# Designing a nanobody against KaiB

A phenylalanine in a surface loop is the landmark of this site on KaiB, a bacterial circadian clock protein. Around it lie a strand of mixed hydrophobic and acidic residues and helices bearing charged side chains. Our binder is a nanobody, and every structure and binding effect here comes from computation rather than laboratory measurement.

Target sequence: MEDKGTSIRYVLKLCIIGITPRAKQAIVKIRELCDEHLRDCYELEIVDLAQFPEMAIGEQIIATPTLIKKLPLPSRRFIGDMSHIEHILRGLDIKR

Starting nanobody: EVQLVESGGGLVQAGGSLRLSCVASGIRRLSTYMAWYRQPPGNERDWVATIYYDQTRYADSVKGRFTVSRDNAKNTLYLQMNSLEPEDTATYYCWDLRYDIWGQGTLVTVSS

Modelled complex:
Amino acid sequence: MEDKGTSIRYVLKLCIIGITPRAKQAIVKIRELCDEHLRDCYELEIVDLAQFPEMAIGEQIIATPTLIKKLPLPSRRFIGDMSHIEHILRGLDIKR
Amino acid sequence: EVQLVESGGGLVQAGGSLRLSCVASGIRRLSTYMAWYRQPPGNERDWVATIYYDQTRYADSVKGRFTVSRDNAKNTLYLQMNSLEPEDTATYYCWDLRYDIWGQGTLVTVSS
Repeated sequence: MEDKGTSIRYVLKLCIIGITPRAKQAIVKIRELCDEHLRDCYELEIVDLAQFPEMAIGEQIIATPTLIKKLPLPSRRFIGDMSHIEHILRGLDIKR
Repeated sequence: EVQLVESGGGLVQAGGSLRLSCVASGIRRLSTYMAWYRQPPGNERDWVATIYYDQTRYADSVKGRFTVSRDNAKNTLYLQMNSLEPEDTATYYCWDLRYDIWGQGTLVTVSS
């Protein structure tokens, strides 16, 4: 599927605490969402704040999982288990 | 698709050194968050070391003896193991957080 009109590189960060089944499911959902809708136009980094807790302060993380769209601006945040795919697509400004 | 293949395991005497390699295929570059785990015979899989960009974390039992590193040009993650002890005997696994995939493992046996 061709992503019509999109040449923008997305920079996304997914923060989790602990490698739990819930965290793994969030990772799968976001990776699949990005592969389907953004294909080669994104960078996704994932960090486990249990091992790098200082990253929680720098990103002002108050709950996990948290997905942060850093680029393109404006920045957006999505908190929870990443089950609300339509909400996330809308917040990422992805055309349907 | 994305695959991880560990190598470099073998039999080594206590006090010796080994360097493990984990080659990733099916991706242009290594994921930013990767780790090494090990499973001693008859035991659960234990975390050994993590690398996140240029930051590293180590289990207390290996701190100061093991070093994780990567070579992005070769899509390879490394684990340098020095001052090996019999308690380090295990199958060592490379793990990629982004894809939640493991390699097949490489056996390290440390004899006294």

Numbering runs sequentially along each chain, without an antibody scheme. The nanobody's CDR1 and CDR2 loops meet that phenylalanine, target Phe52, while CDR3 reaches target Lys24, Ile27 and Arg31. Every substitution is made in the binder, on the running best, which is initially the starting design.

## Asp100 to Ser

Relative to the running best, Asp100 to Ser is predicted to disfavor complex formation. Asp100, in CDR3, rests against target Lys24 and forms a salt bridge with it. Serine makes no lasting contact, and binder Leu97 also loses target Ile16. The missing charge pair probably explains the loss, and Asp100 stays.

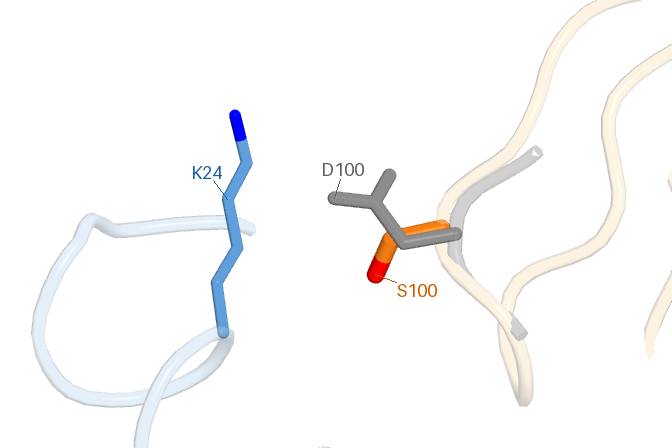
Asp100 to Ser beside target Lys24, with the old side chain gray, the new one orange and target residues blue. Each close-up shows one of several predicted models, with close polar atoms joined by dashes; the discussion ignores those that don't recur across predictions.

## Tyr52 to Leu and Leu97 to Phe

In the mutant with Tyr52 to Leu and Leu97 to Phe, predicted recognition of the target is far poorer. Binder Tyr52, in CDR2, hydrogen-bonds to target Glu45 and lies against Val47, Phe52 and Met55. Binder Leu97, in CDR3, sits among target Ile16, Ile27 and Ile46. The mutant cannot be placed reliably on KaiB. A lost hydroxyl or an oversized ring could be responsible, and neither substitution is kept.

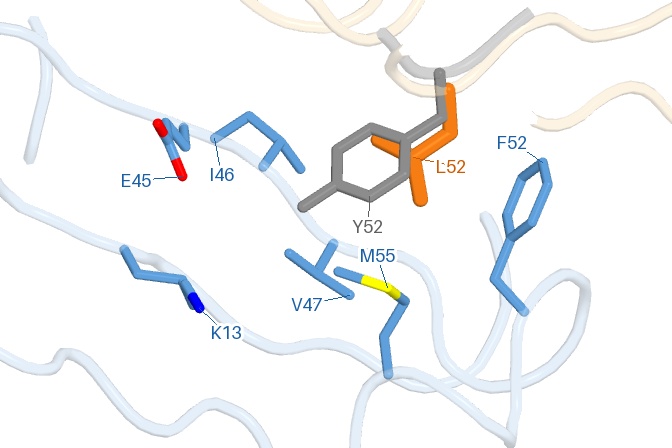
Tyr52 to Leu, with target Glu45, Val47, Phe52 and Met55 among the residues drawn.

## Tyr33 to Lys and Tyr52 to Trp

Together, Tyr33 to Lys and Tyr52 to Trp sharply reduce predicted binding. Binder Tyr33, in CDR1, covers target Val47, Asp48 and Phe52 and hydrogen-bonds to Gln51. Lysine puts a charge in place of that ring, while tryptophan adds bulk at position 52. With no dependable bound structure, we cannot apportion the effect. Both tyrosines remain.

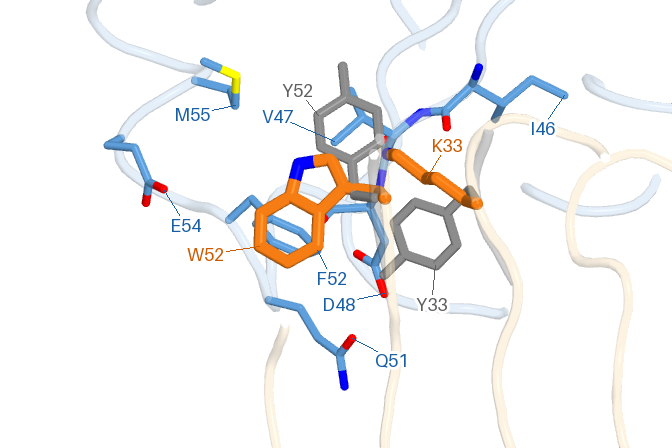
Tyr33 to Lys and Tyr52 to Trp, overlaid on the earlier design's pose near target Val47, Gln51, Phe52 and Met55.

## Arg29 to Asn and Thr32 to Arg

With Arg29 to Asn and Thr32 to Arg, the modelled complex seems about as tightly bound. These CDR1 substitutions remove Arg29's salt bridge to target Glu43 and trade Thr32's faint contact with Glu45 and Ile46 for an equally faint one with Glu43. The bridge may matter little. The running best is unchanged.

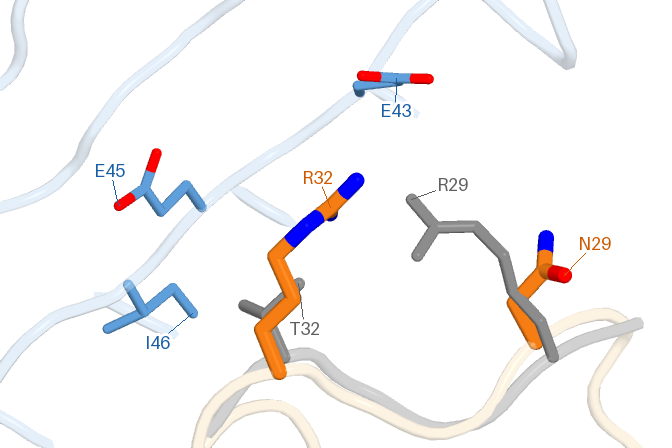
Arg29 to Asn and Thr32 to Arg near target Glu43, Glu45 and Ile46.

## Gln55 to Leu

Consider Gln55 to Leu, which is predicted to help binding. Gln55, in CDR2, leans on target Phe52. Leucine keeps that contact and adds target Met55. A nonpolar side chain plausibly suits these hydrophobic neighbors better than an amide, which prefers water or hydrogen-bond partners. This mutant becomes the running best.

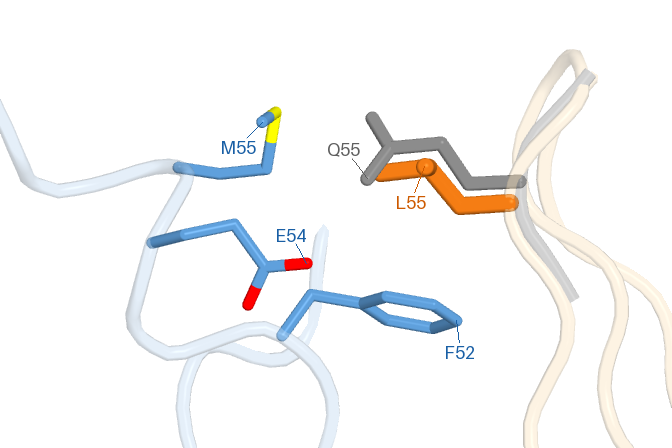
Gln55 to Leu beside target Phe52, Glu54 and Met55.

## Tyr99 to Arg

Given Tyr99 to Arg, the mutant is expected to fall short of the running best in binding. Tyr99, in CDR3, lies against target Arg31, whereas arginine only grazes it. An aromatic ring is probably a better partner for Arg31 than another positive charge. A salt bridge from binder Arg28 to target Asp40 also disappears. Tyr99 is retained.

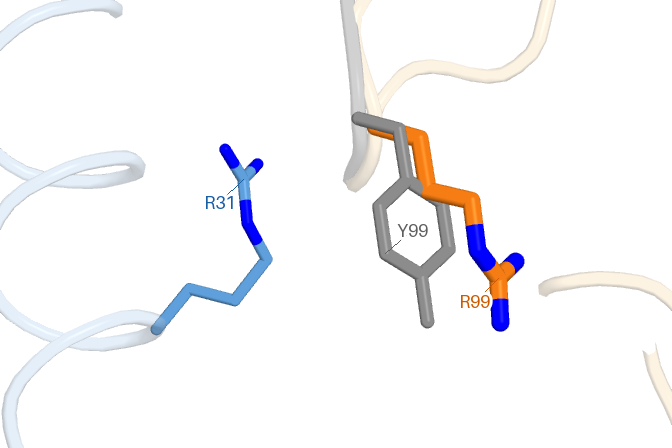
Tyr99 to Arg next to target Arg31.

## Arg29 to Asp

Relative to the running best, Arg29 to Asp seems to leave predicted complex formation essentially unaffected. Aspartate gives up the salt bridge to target Glu43, and binder Arg28 again parts from target Asp40. Since even charge reversal is tolerated, these bridges probably contribute little. Arg29 stays.

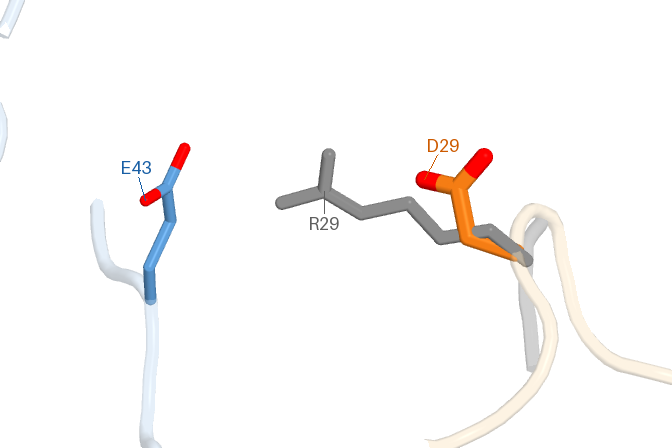
Arg29 to Asp near target Glu43.

## Tyr33 to Lys and Thr56 to Met

In the mutant with Tyr33 to Lys and Thr56 to Met, computed recognition is much poorer. No trustworthy bound arrangement emerges. Thr56, in CDR2, only brushes target Phe52, while Tyr33 is deeply engaged. Suspicion falls on Lys33, shared with an earlier weakened mutant, although neither tests it alone. Both substitutions are dropped.

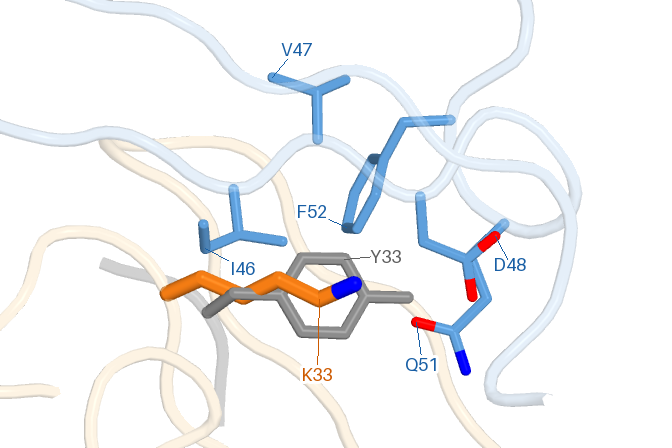
Tyr33 to Lys among target Ile46, Val47, Asp48, Gln51 and Phe52.

## Thr32 to Ser

What Thr32 to Ser does, basically, is leave predicted binding as it was. Removing the methyl group ends a marginal contact with target Glu45 and Ile46, and binder Arg28's bridge to Asp40 lapses too. Position 32 appears peripheral, and the running best keeps threonine.

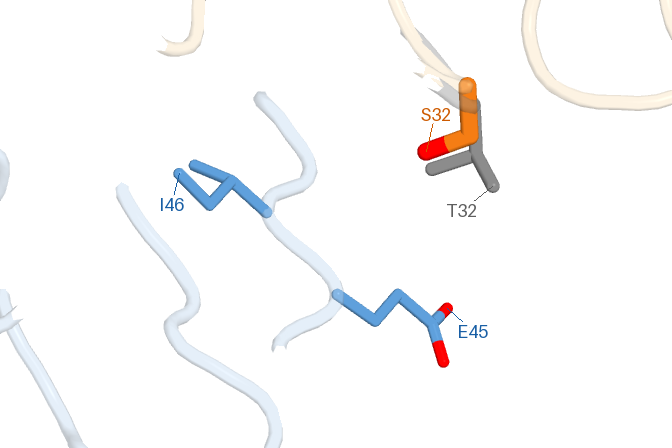
Thr32 to Ser near target Glu45 and Ile46.

## Leu55 to Ser and Leu97 to Val

With Leu55 to Ser and Leu97 to Val, the predicted complex seems more loosely bound. Ser55 still meets target Phe52 but loses Met55. Val97 holds target Ile46 but no longer reaches Ile16 or Ile27. Binder Tyr33 picks up Ile46, apparently without compensating. Each shorter side chain covers less hydrophobic surface, so either could be responsible. Both leucines stay.

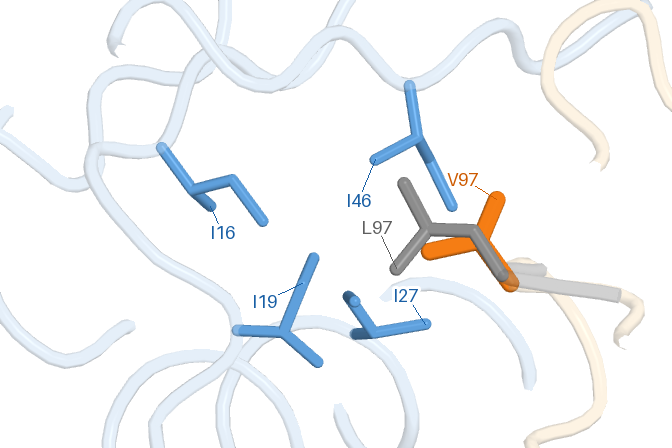
Leu97 to Val among target Ile16, Ile19, Ile27 and Ile46.

## Arg57 to Lys and Arg98 to Tyr

Take Arg57 to Lys with Arg98 to Tyr: the pair is predicted to help binding. In CDR2, Lys57 preserves the salt bridge to target Glu54 and the contact with Phe52, and now rests on Gln51 instead of hydrogen-bonding to its backbone.

In CDR3, Tyr98 keeps the backbone hydrogen bond to target Arg31, the hydrogen bond to Tyr42 and the contact with Ile46. It adds packing against Arg31 and Leu44. A neutral ring may suit this hydrophobic patch with its positive neighbor, but neither substitution is tested separately. Both enter the running best.

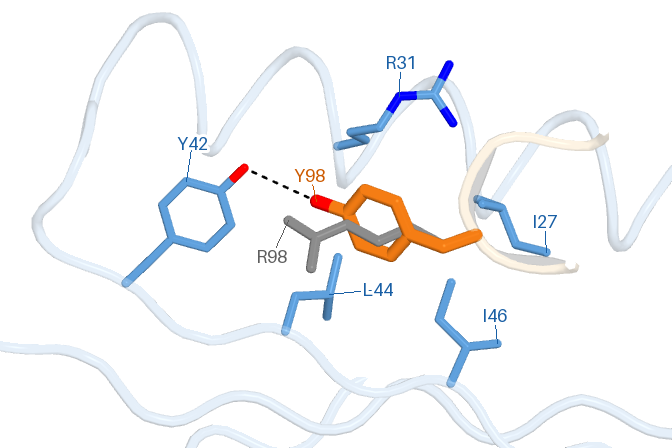
Arg98 to Tyr among target Ile27, Arg31, Tyr42, Leu44 and Ile46.

## Tyr33 to Asp

Given Tyr33 to Asp, the mutant is expected to bind less well than the running best. Aspartate loses the ring's packing and its hydrogen bond to target Gln51, only skimming Ile46 and the like-charged Asp48. Binder Lys57 loses its bridge to target Glu54, though binder Tyr52 gains packing on Glu45. This single substitution suggests that the tyrosine itself matters, and it stays.

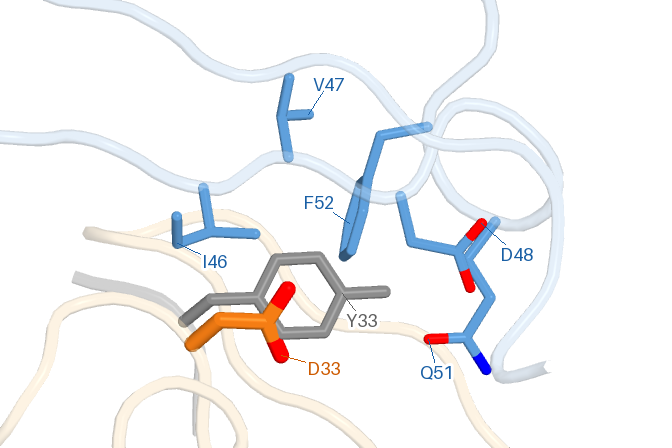
Tyr33 to Asp near target Ile46, Val47, Asp48, Gln51 and Phe52.

## Tyr53 to Arg

Relative to the running best, Tyr53 to Arg is predicted to favor complex formation. Tyr53, in CDR2, touches and hydrogen-bonds to target Glu45. Arginine forms a salt bridge there, which apparently outweighs its nearness to the positive target Lys13. Binder Tyr52 also gains packing on target Glu45, and binder Leu97 on Ile19. Arg53 joins the running best.

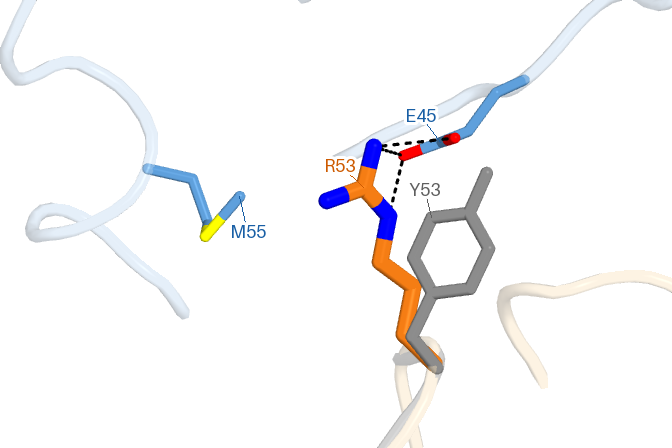
Tyr53 to Arg with target Glu45 and Met55.

## Asp54 to Gly

In the Asp54 to Gly mutant, predicted recognition is intact. Neither residue at this CDR2 position holds on to the target. Binder Arg53 no longer sits close to target Lys13, yet no benefit follows, suggesting that this repulsion is mild. Asp54 remains.

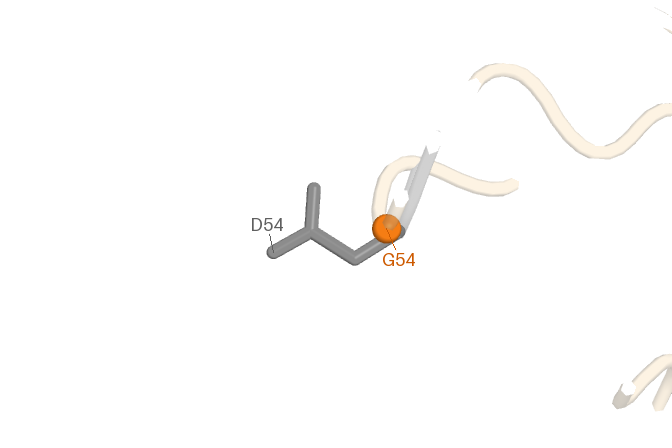
Asp54 to Gly, with no target residue near enough to draw.

## Ser31 to Thr

Ser31 to Thr leaves computed binding much as it was. Neither side chain makes a persistent target contact from this CDR1 position, so the extra methyl presumably has nothing to cover. Ser31 stays.

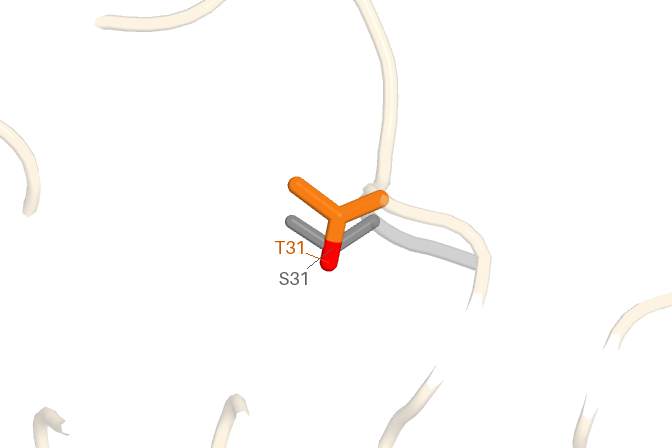
Ser31 to Thr, with no target residue within drawing range.

## Thr56 to Ile

With Thr56 to Ile, the modelled complex seems just as tightly bound. Isoleucine, like threonine, only brushes target Phe52. Added hydrophobicity probably helps only where it meets the target closely. Thr56 is retained.

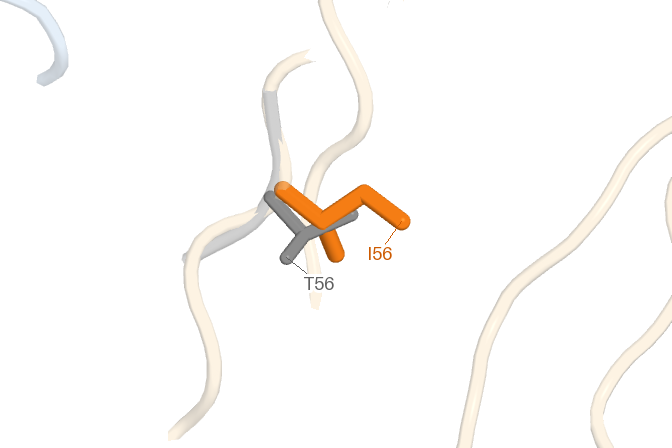
Thr56 to Ile, with no target residue close enough to show.

## The resulting design

The best design carries Tyr53 to Arg, Gln55 to Leu, Arg57 to Lys and Arg98 to Tyr. It is predicted to bind far better than the starting nanobody, and its interface is modelled with confidence.

Final sequence: EVQLVESGGGLVQAGGSLRLSCVASGIRRLSTYMAWYRQPPGNERDWVATIYRDLTKYADSVKGRFTVSRDNAKNTLYLQMNSLEPEDTATYYCWDLYYDIWGQGTLVTVSS

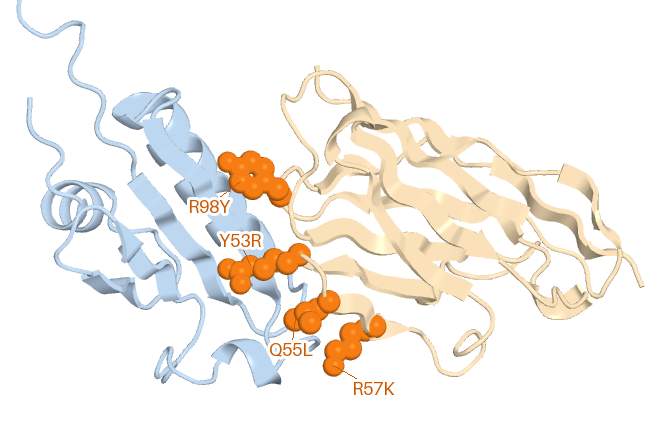
The whole final complex, with KaiB pale blue, the nanobody pale orange and side chains that differ from the start as orange spheres.

## What KaiB wants from a binder

The predictions favor aromatic and nonpolar cover around target Val47, Phe52 and Met55, supplied by binder Tyr33, Tyr52 and Leu55, with the tyrosines also hydrogen-bonding to Gln51 and Glu45. In CDR3, they favor leucine at 97 against the target's isoleucines and tyrosines at 98 and 99 beside target Arg31. The support for positions 52, 97 and 98 comes only from paired substitutions.

The favored designs also match charges: binder Arg53 with target Glu45, Lys57 with Glu54, and Asp100 with Lys24. Binder positions 29, 31, 32, 54 and 56 tolerate change without predicted gain. The models argue against a charged residue at 33, arginine at 99, losing the acid at 100, and shortening the leucines at 55 and 97 together.